The target is the PucR C-terminal helix-turn-helix domain-containing protein from Clostridium.

Target sequence: MLLQSNSYALTQDELTNILSQSVSSKELLNFSKKIIEPIKNYDKENHSELYHTLESYIFYDGNYKKVAEDLFQHENTIRYRIKKIKSILHMEDSNIKFIESTSIALRVLGLLNSN

Starting nanobody, numbered sequentially rather than by an antibody scheme: QVQLVESGGGLVQAGGSLRLSCAVSGRVSPLATYGWFRQAPGKEREFVATIRWGSGETLYADSVKGRFTISRDTAKNMVFLQMNSLKIEDTALYYCAVLLSPFIVGLGIPENYDYWGQGTQVTVSS

All structures and binding outcomes described here are computed predictions, not measurements.

## Variant 1: G54L

The swap G54L, in CDR2, is predicted to be very harmful relative to the starting design, which serves as the first reference. G54 has no steady contact with the target, and with leucine there the nanobody cannot be placed reliably. No lost contact explains the result.

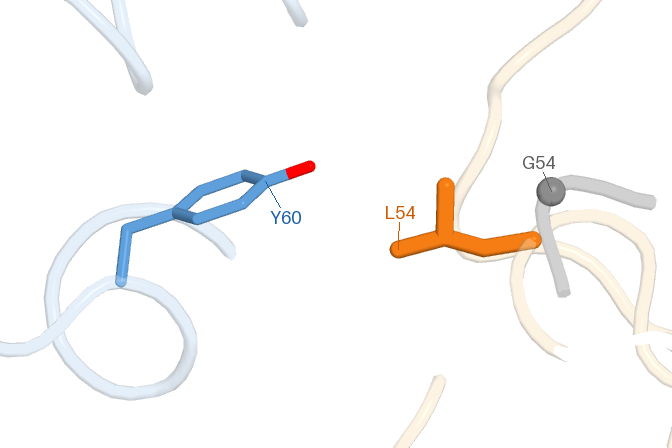
G54L near target Y60, with the old side chain in gray, the new one in orange and target residues in blue. The close-ups each come from a single predicted structure, whose polar contacts are dashed; the description keeps to bonds found in a majority of the models.

## Variant 2: R27Y, L31Y and V105S

With R27Y and L31Y in CDR1 and V105S in CDR3, the nanobody is expected to be a far weaker binder. In the reference, R27 grazes target L71, and L31 rests against target F59, Y60 and D70. V105 meets target L111 and shares a backbone hydrogen bond with target G110. The variant has no convincing binding mode, perhaps through crowding or lost nonpolar contact, and no single swap can be blamed.

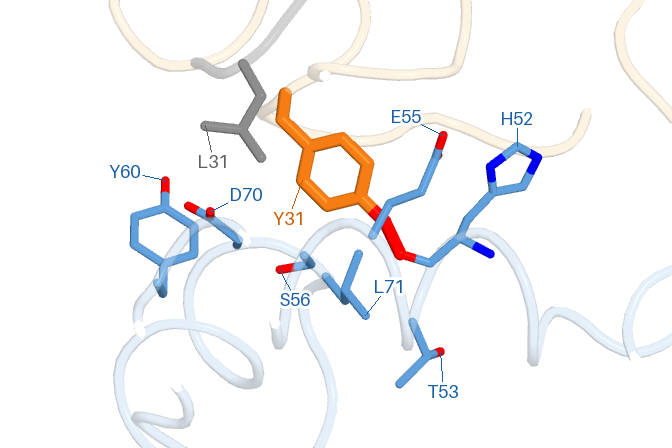
L31Y among target H52, S56, Y60, D70 and L71.

## Variant 3: S101K

S101K, in CDR3, is predicted to make binding much weaker. The serine forms a hydrogen bond with target E55. Lysine could in principle pair with that glutamate, but no dependable complex emerges, suggesting that opposite charge alone is not enough here.

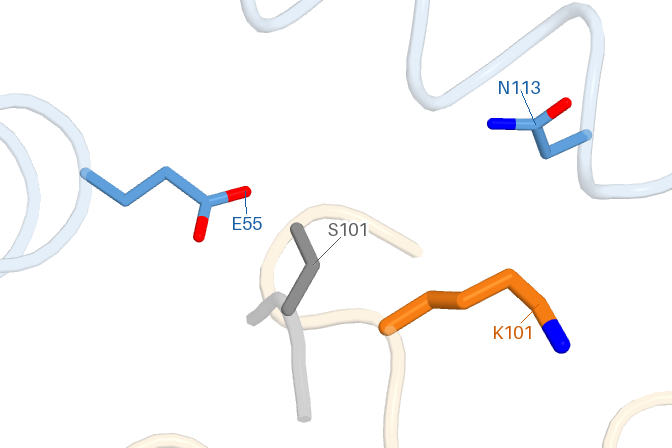
S101K with target E55 and N113.

## Variant 4: N112L

The CDR3 swap N112L is predicted to be strongly harmful. N112 only brushes target N113, yet leucine leaves the nanobody's placement uncertain. So light a contact hardly accounts for the loss, though the polar amide may help to support the loop.

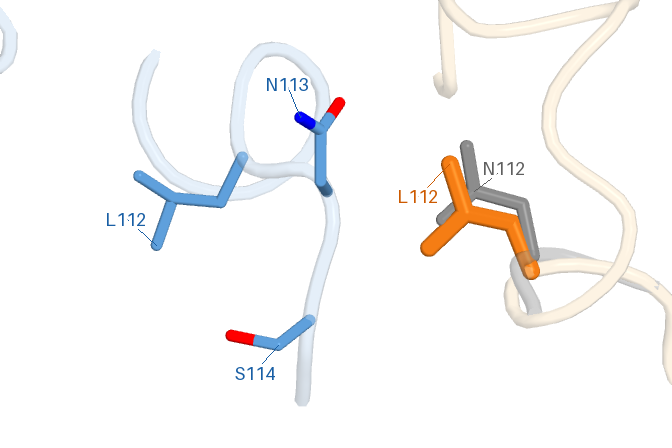
N112L, overlaid on the reference pose, beside target L112, N113 and S114.

## Variant 5: I104W

A much weaker binder is expected from I104W in CDR3. I104 lies against target G110, where the lack of a side chain allows a close approach to the helix. Tryptophan gives no reliable pose, possibly because its indole ring is too bulky.

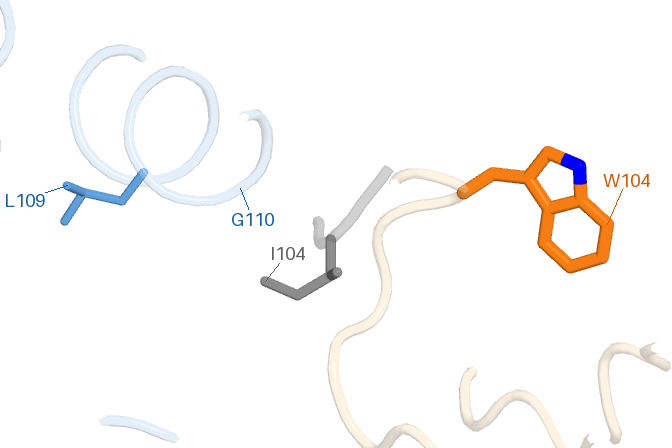
I104W, overlaid on the reference pose, beside target L109 and G110.

## Variant 6: P102R

The variant carrying P102R in CDR3 is predicted to bind far more weakly. Proline sits against the ring of target F59 and restricts the loop's backbone. A flexible, charged arginine probably serves neither role, and the complex no longer takes a well-defined form.

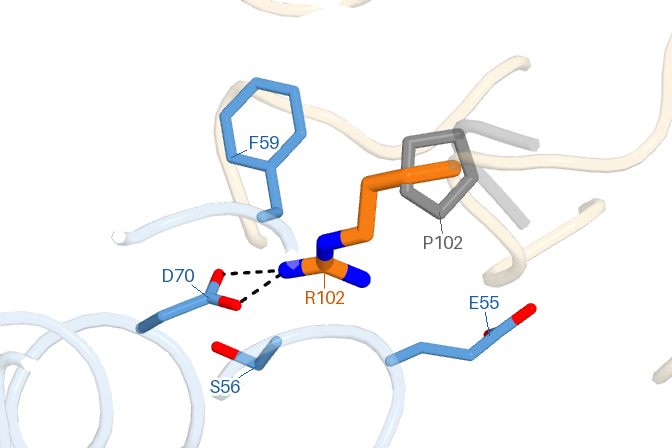
P102R with target E55, S56, F59 and D70.

## Variant 7: F103L

F103L, in CDR3, is predicted to be highly harmful. The phenyl ring nestles among target E55, I58, F59 and L106. Leucine is also hydrophobic but yields no trustworthy pose, so this site appears to need the size or flat shape of the ring.

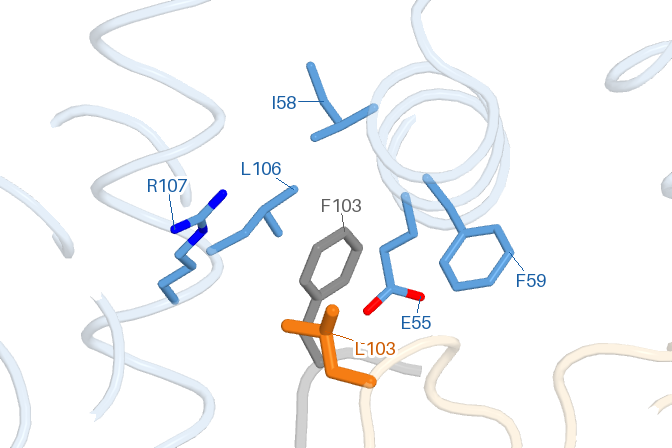
F103L, overlaid on the reference pose, among target E55, I58, F59 and L106.

## Variant 8: P30S

With P30S in CDR1, the nanobody is predicted to bind more tightly. P30 only skims target Y60 and D70, whereas S30 makes a hydrogen bond to D70 through its backbone. Proline lacks a backbone NH, so supplying one is a likely source of the gain. This variant becomes the reference.

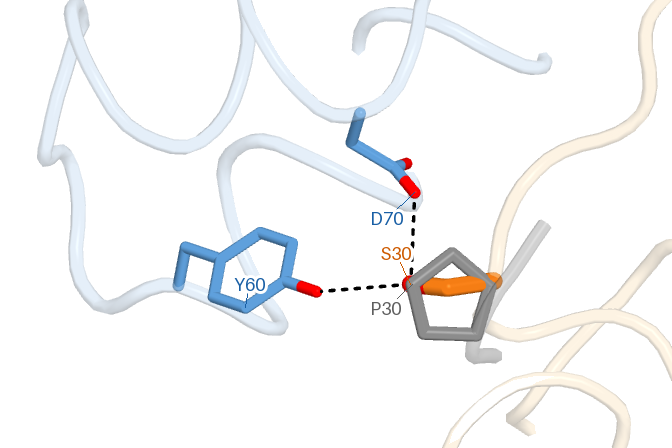
P30S beside target Y60 and D70.

## Variant 9: S30N

S30N, at the same position, is predicted to be harmful. The backbone hydrogen bond to target D70 survives, but binder R27 loses its contact with target F72. The larger side chain may shift CDR1, and serine stays.

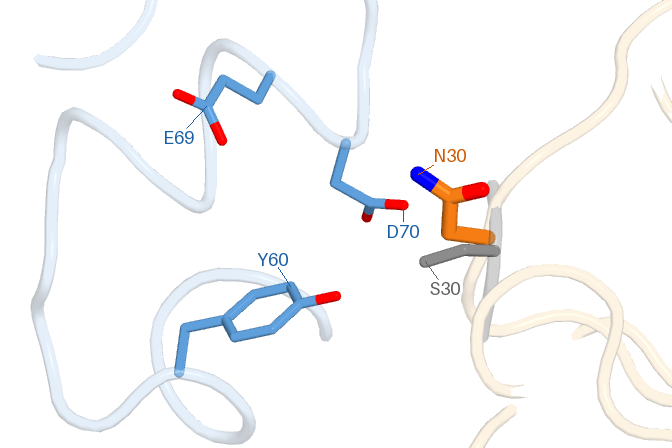
S30N with target Y60, E69 and D70.

## Variant 10: L100V, P102T and I109A

Together, the CDR3 swaps L100V, P102T and I109A are expected to give a much weaker binder. In the reference, L100 leans on target H52, P102 on target E55 and F59, and I109 on target N113 and S114. Shortening two side chains and opening the proline ring leaves no credible pose, but the individual effects cannot be separated.

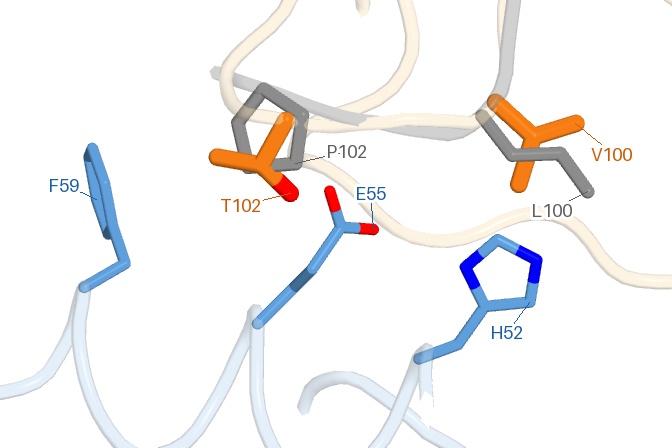
P102T and L100V with target H52, E55 and F59.

## Variant 11: P102N

The P102N variant is predicted to bind more weakly. Proline's packing against target E55 and F59 gives way to glancing contacts with E55, S56 and F59. Binder F103 trades target F59 for R107, and binder N112 loses a hydrogen bond to the backbone of target N113. As with P102R, the loss suggests that proline helps to hold CDR3 in place.

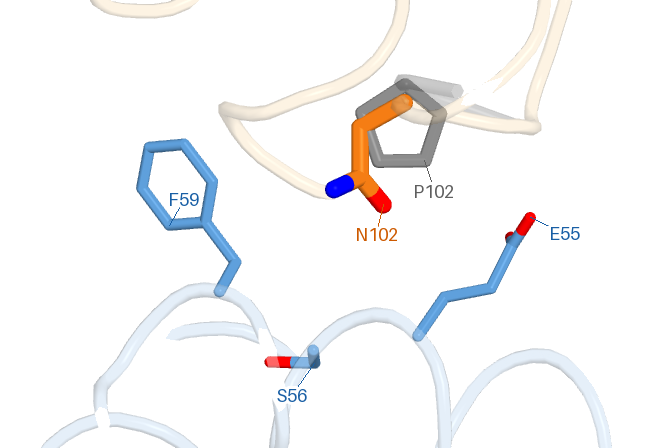
P102N beside target E55, S56 and F59.

## Variant 12: R52K, G54L and S55D

The CDR2 combination R52K, G54L and S55D is predicted to be helpful. L54 now packs against target F59, where glycine made no steady contact, while binder positions 52 and 55 have no lasting contact before or after. All three swaps enter the reference.

G54L alone is predicted to be very harmful in the starting design, so context matters. The neighboring swaps, or the S30 now present, may allow the leucine to fit, but the gain cannot be assigned to one swap.

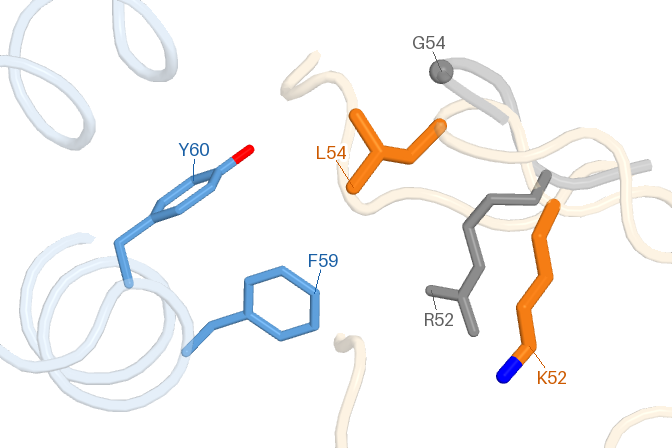
G54L and R52K with target F59 and Y60.

## Variant 13: L31D

L31D, in CDR1, is expected to produce a far weaker binder. L31 fits against target S56, F59, Y60 and D70, and the aspartate variant finds no settled position. A carboxylate is probably costly to bury beside two aromatic rings and may be repelled by target D70.

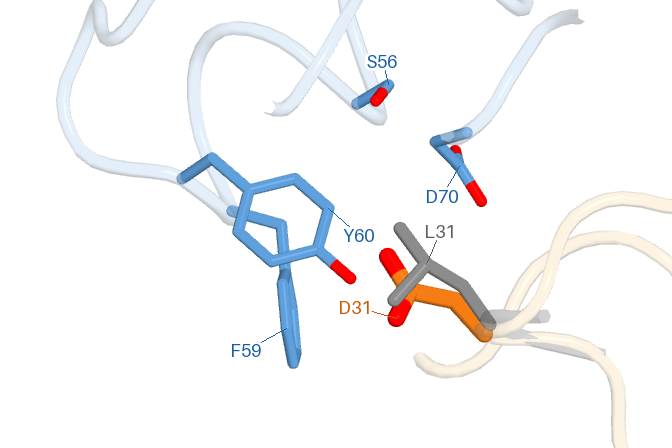
L31D, overlaid on the reference pose, among target S56, F59, Y60 and D70.

## Variant 14: I104N

Weaker binding is predicted for I104N. In the current reference, I104 makes only light contact with target G110. Asparagine instead lies against target N113, while binder I109 loses its own contact with that residue. The new contact may come at the cost of a more useful one.

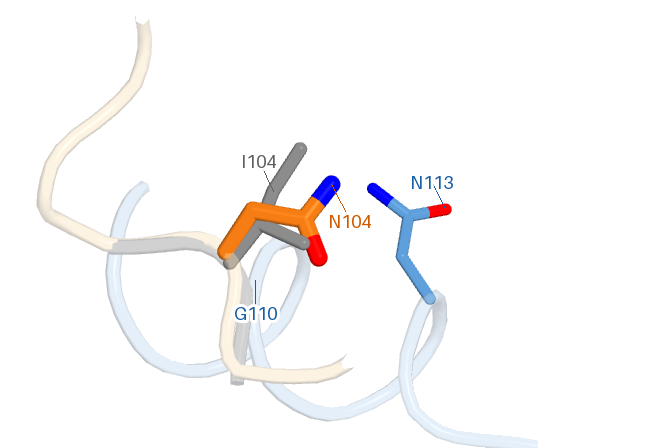
I104N with target G110 and N113.

## Variant 15: F103V

The nanobody with F103V is predicted to bind much more weakly. Valine is probably too short to span target E55, I58, F59 and L106 as the ring does, and no reliable complex results. Together with F103L, this suggests that hydrophobicity alone does not satisfy the site.

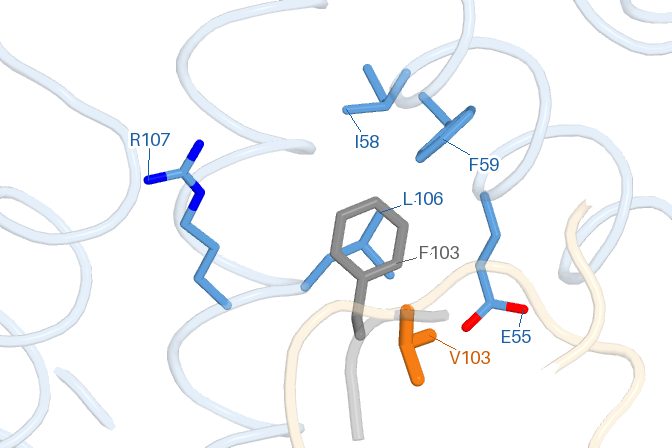
F103V among target E55, I58, F59, L106 and R107.

## Variant 16: S29H

S29H, in CDR1, is predicted to be harmful. Serine hydrogen-bonds to target D70, whereas histidine finds no steady partner. Binder R27 gains a salt bridge with target E49, packs against target L71 and hydrogen-bonds to its backbone. These additions apparently fail to make up for losing the serine.

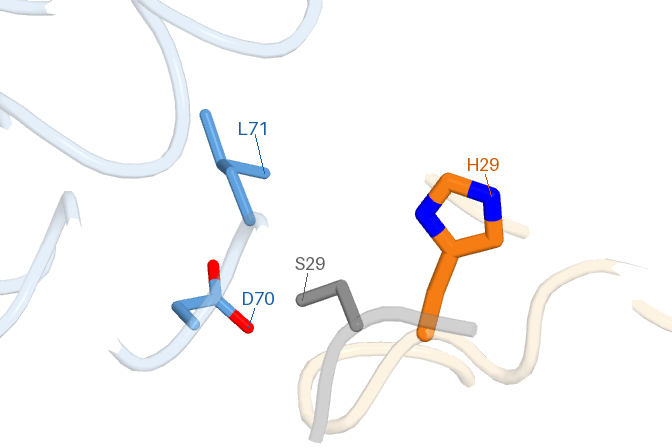
S29H beside target D70 and L71.

## Variant 17: G106A

G106A, in CDR3, is predicted to be harmless, with binding about unchanged. Glycine grazes target N113 and S114, and alanine settles against N113, but binder V105 and I109 both lose contact with target S114. Gain and loss seem to cancel, and the reference keeps glycine.

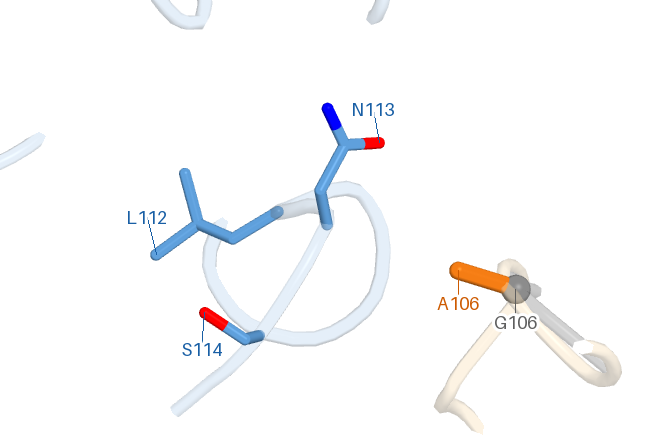
G106A with target L112, N113 and S114.

## Variant 18: S101H

A stronger binder is expected from S101H. Histidine retains a hydrogen bond to target E55 and adds packing against target Y51 and E55. Its compact, polar ring appears to offer more surface than serine and a better fit than lysine. The swap is kept.

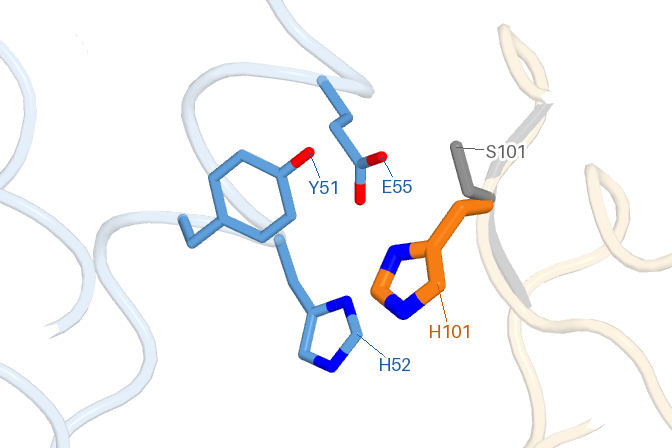
S101H with target Y51, H52 and E55.

## What the predictions favor

The best design is variant 18, which carries P30S, R52K, G54L, S55D and S101H. It is predicted to bind far more tightly than the starting nanobody, through a confidently modelled interface.

Final sequence: QVQLVESGGGLVQAGGSLRLSCAVSGRVSSLATYGWFRQAPGKEREFVATIKWLDGETLYADSVKGRFTISRDTAKNMVFLQMNSLKIEDTALYYCAVLLHPFIVGLGIPENYDYWGQGTQVTVSS

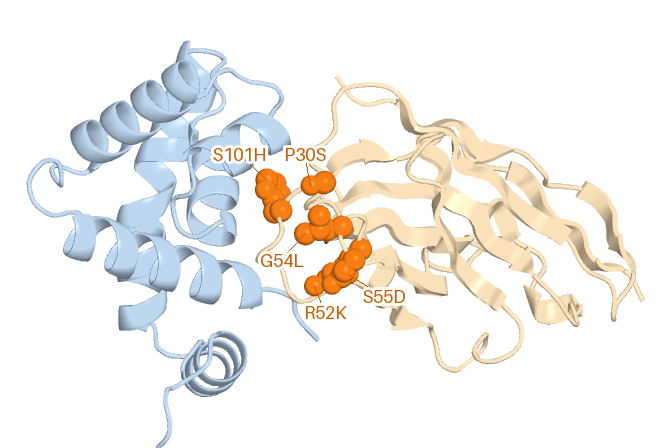
The whole final complex, with the target in pale blue, the nanobody in pale orange and side chains that differ from the start as orange spheres.

The predictions favor a binder that covers the target helix running through Y51 to Y60, especially around F59. Binder F103 supplies an aromatic ring, P102 a rigid neighbor, and L31 and L100 nonpolar packing. L54 adds to this cover, though it is favored only in a design that also has K52, D55 and S30. At target E55, binder H101 is preferred, combining a hydrogen bond with ring packing.

Hydrogen bonds secure the flanks. Target D70 is best served by serines at binder positions 29 and 30, the latter bonding through its backbone. Toward the target's C-terminus, binder V105 pairs its backbone with target G110, binder I109 lies along target N113 to N115, and binder N112 bonds to the backbone of target N113.

The predictions disfavor smaller aliphatic residues at binder position 103, replacing P102, aspartate at 31, lysine at 101 and leucine at 112. They also count against enlarging S29 or S30 and putting tryptophan or asparagine at 104. New contacts at the rim bring no predicted gain in these variants when established ones are lost in exchange.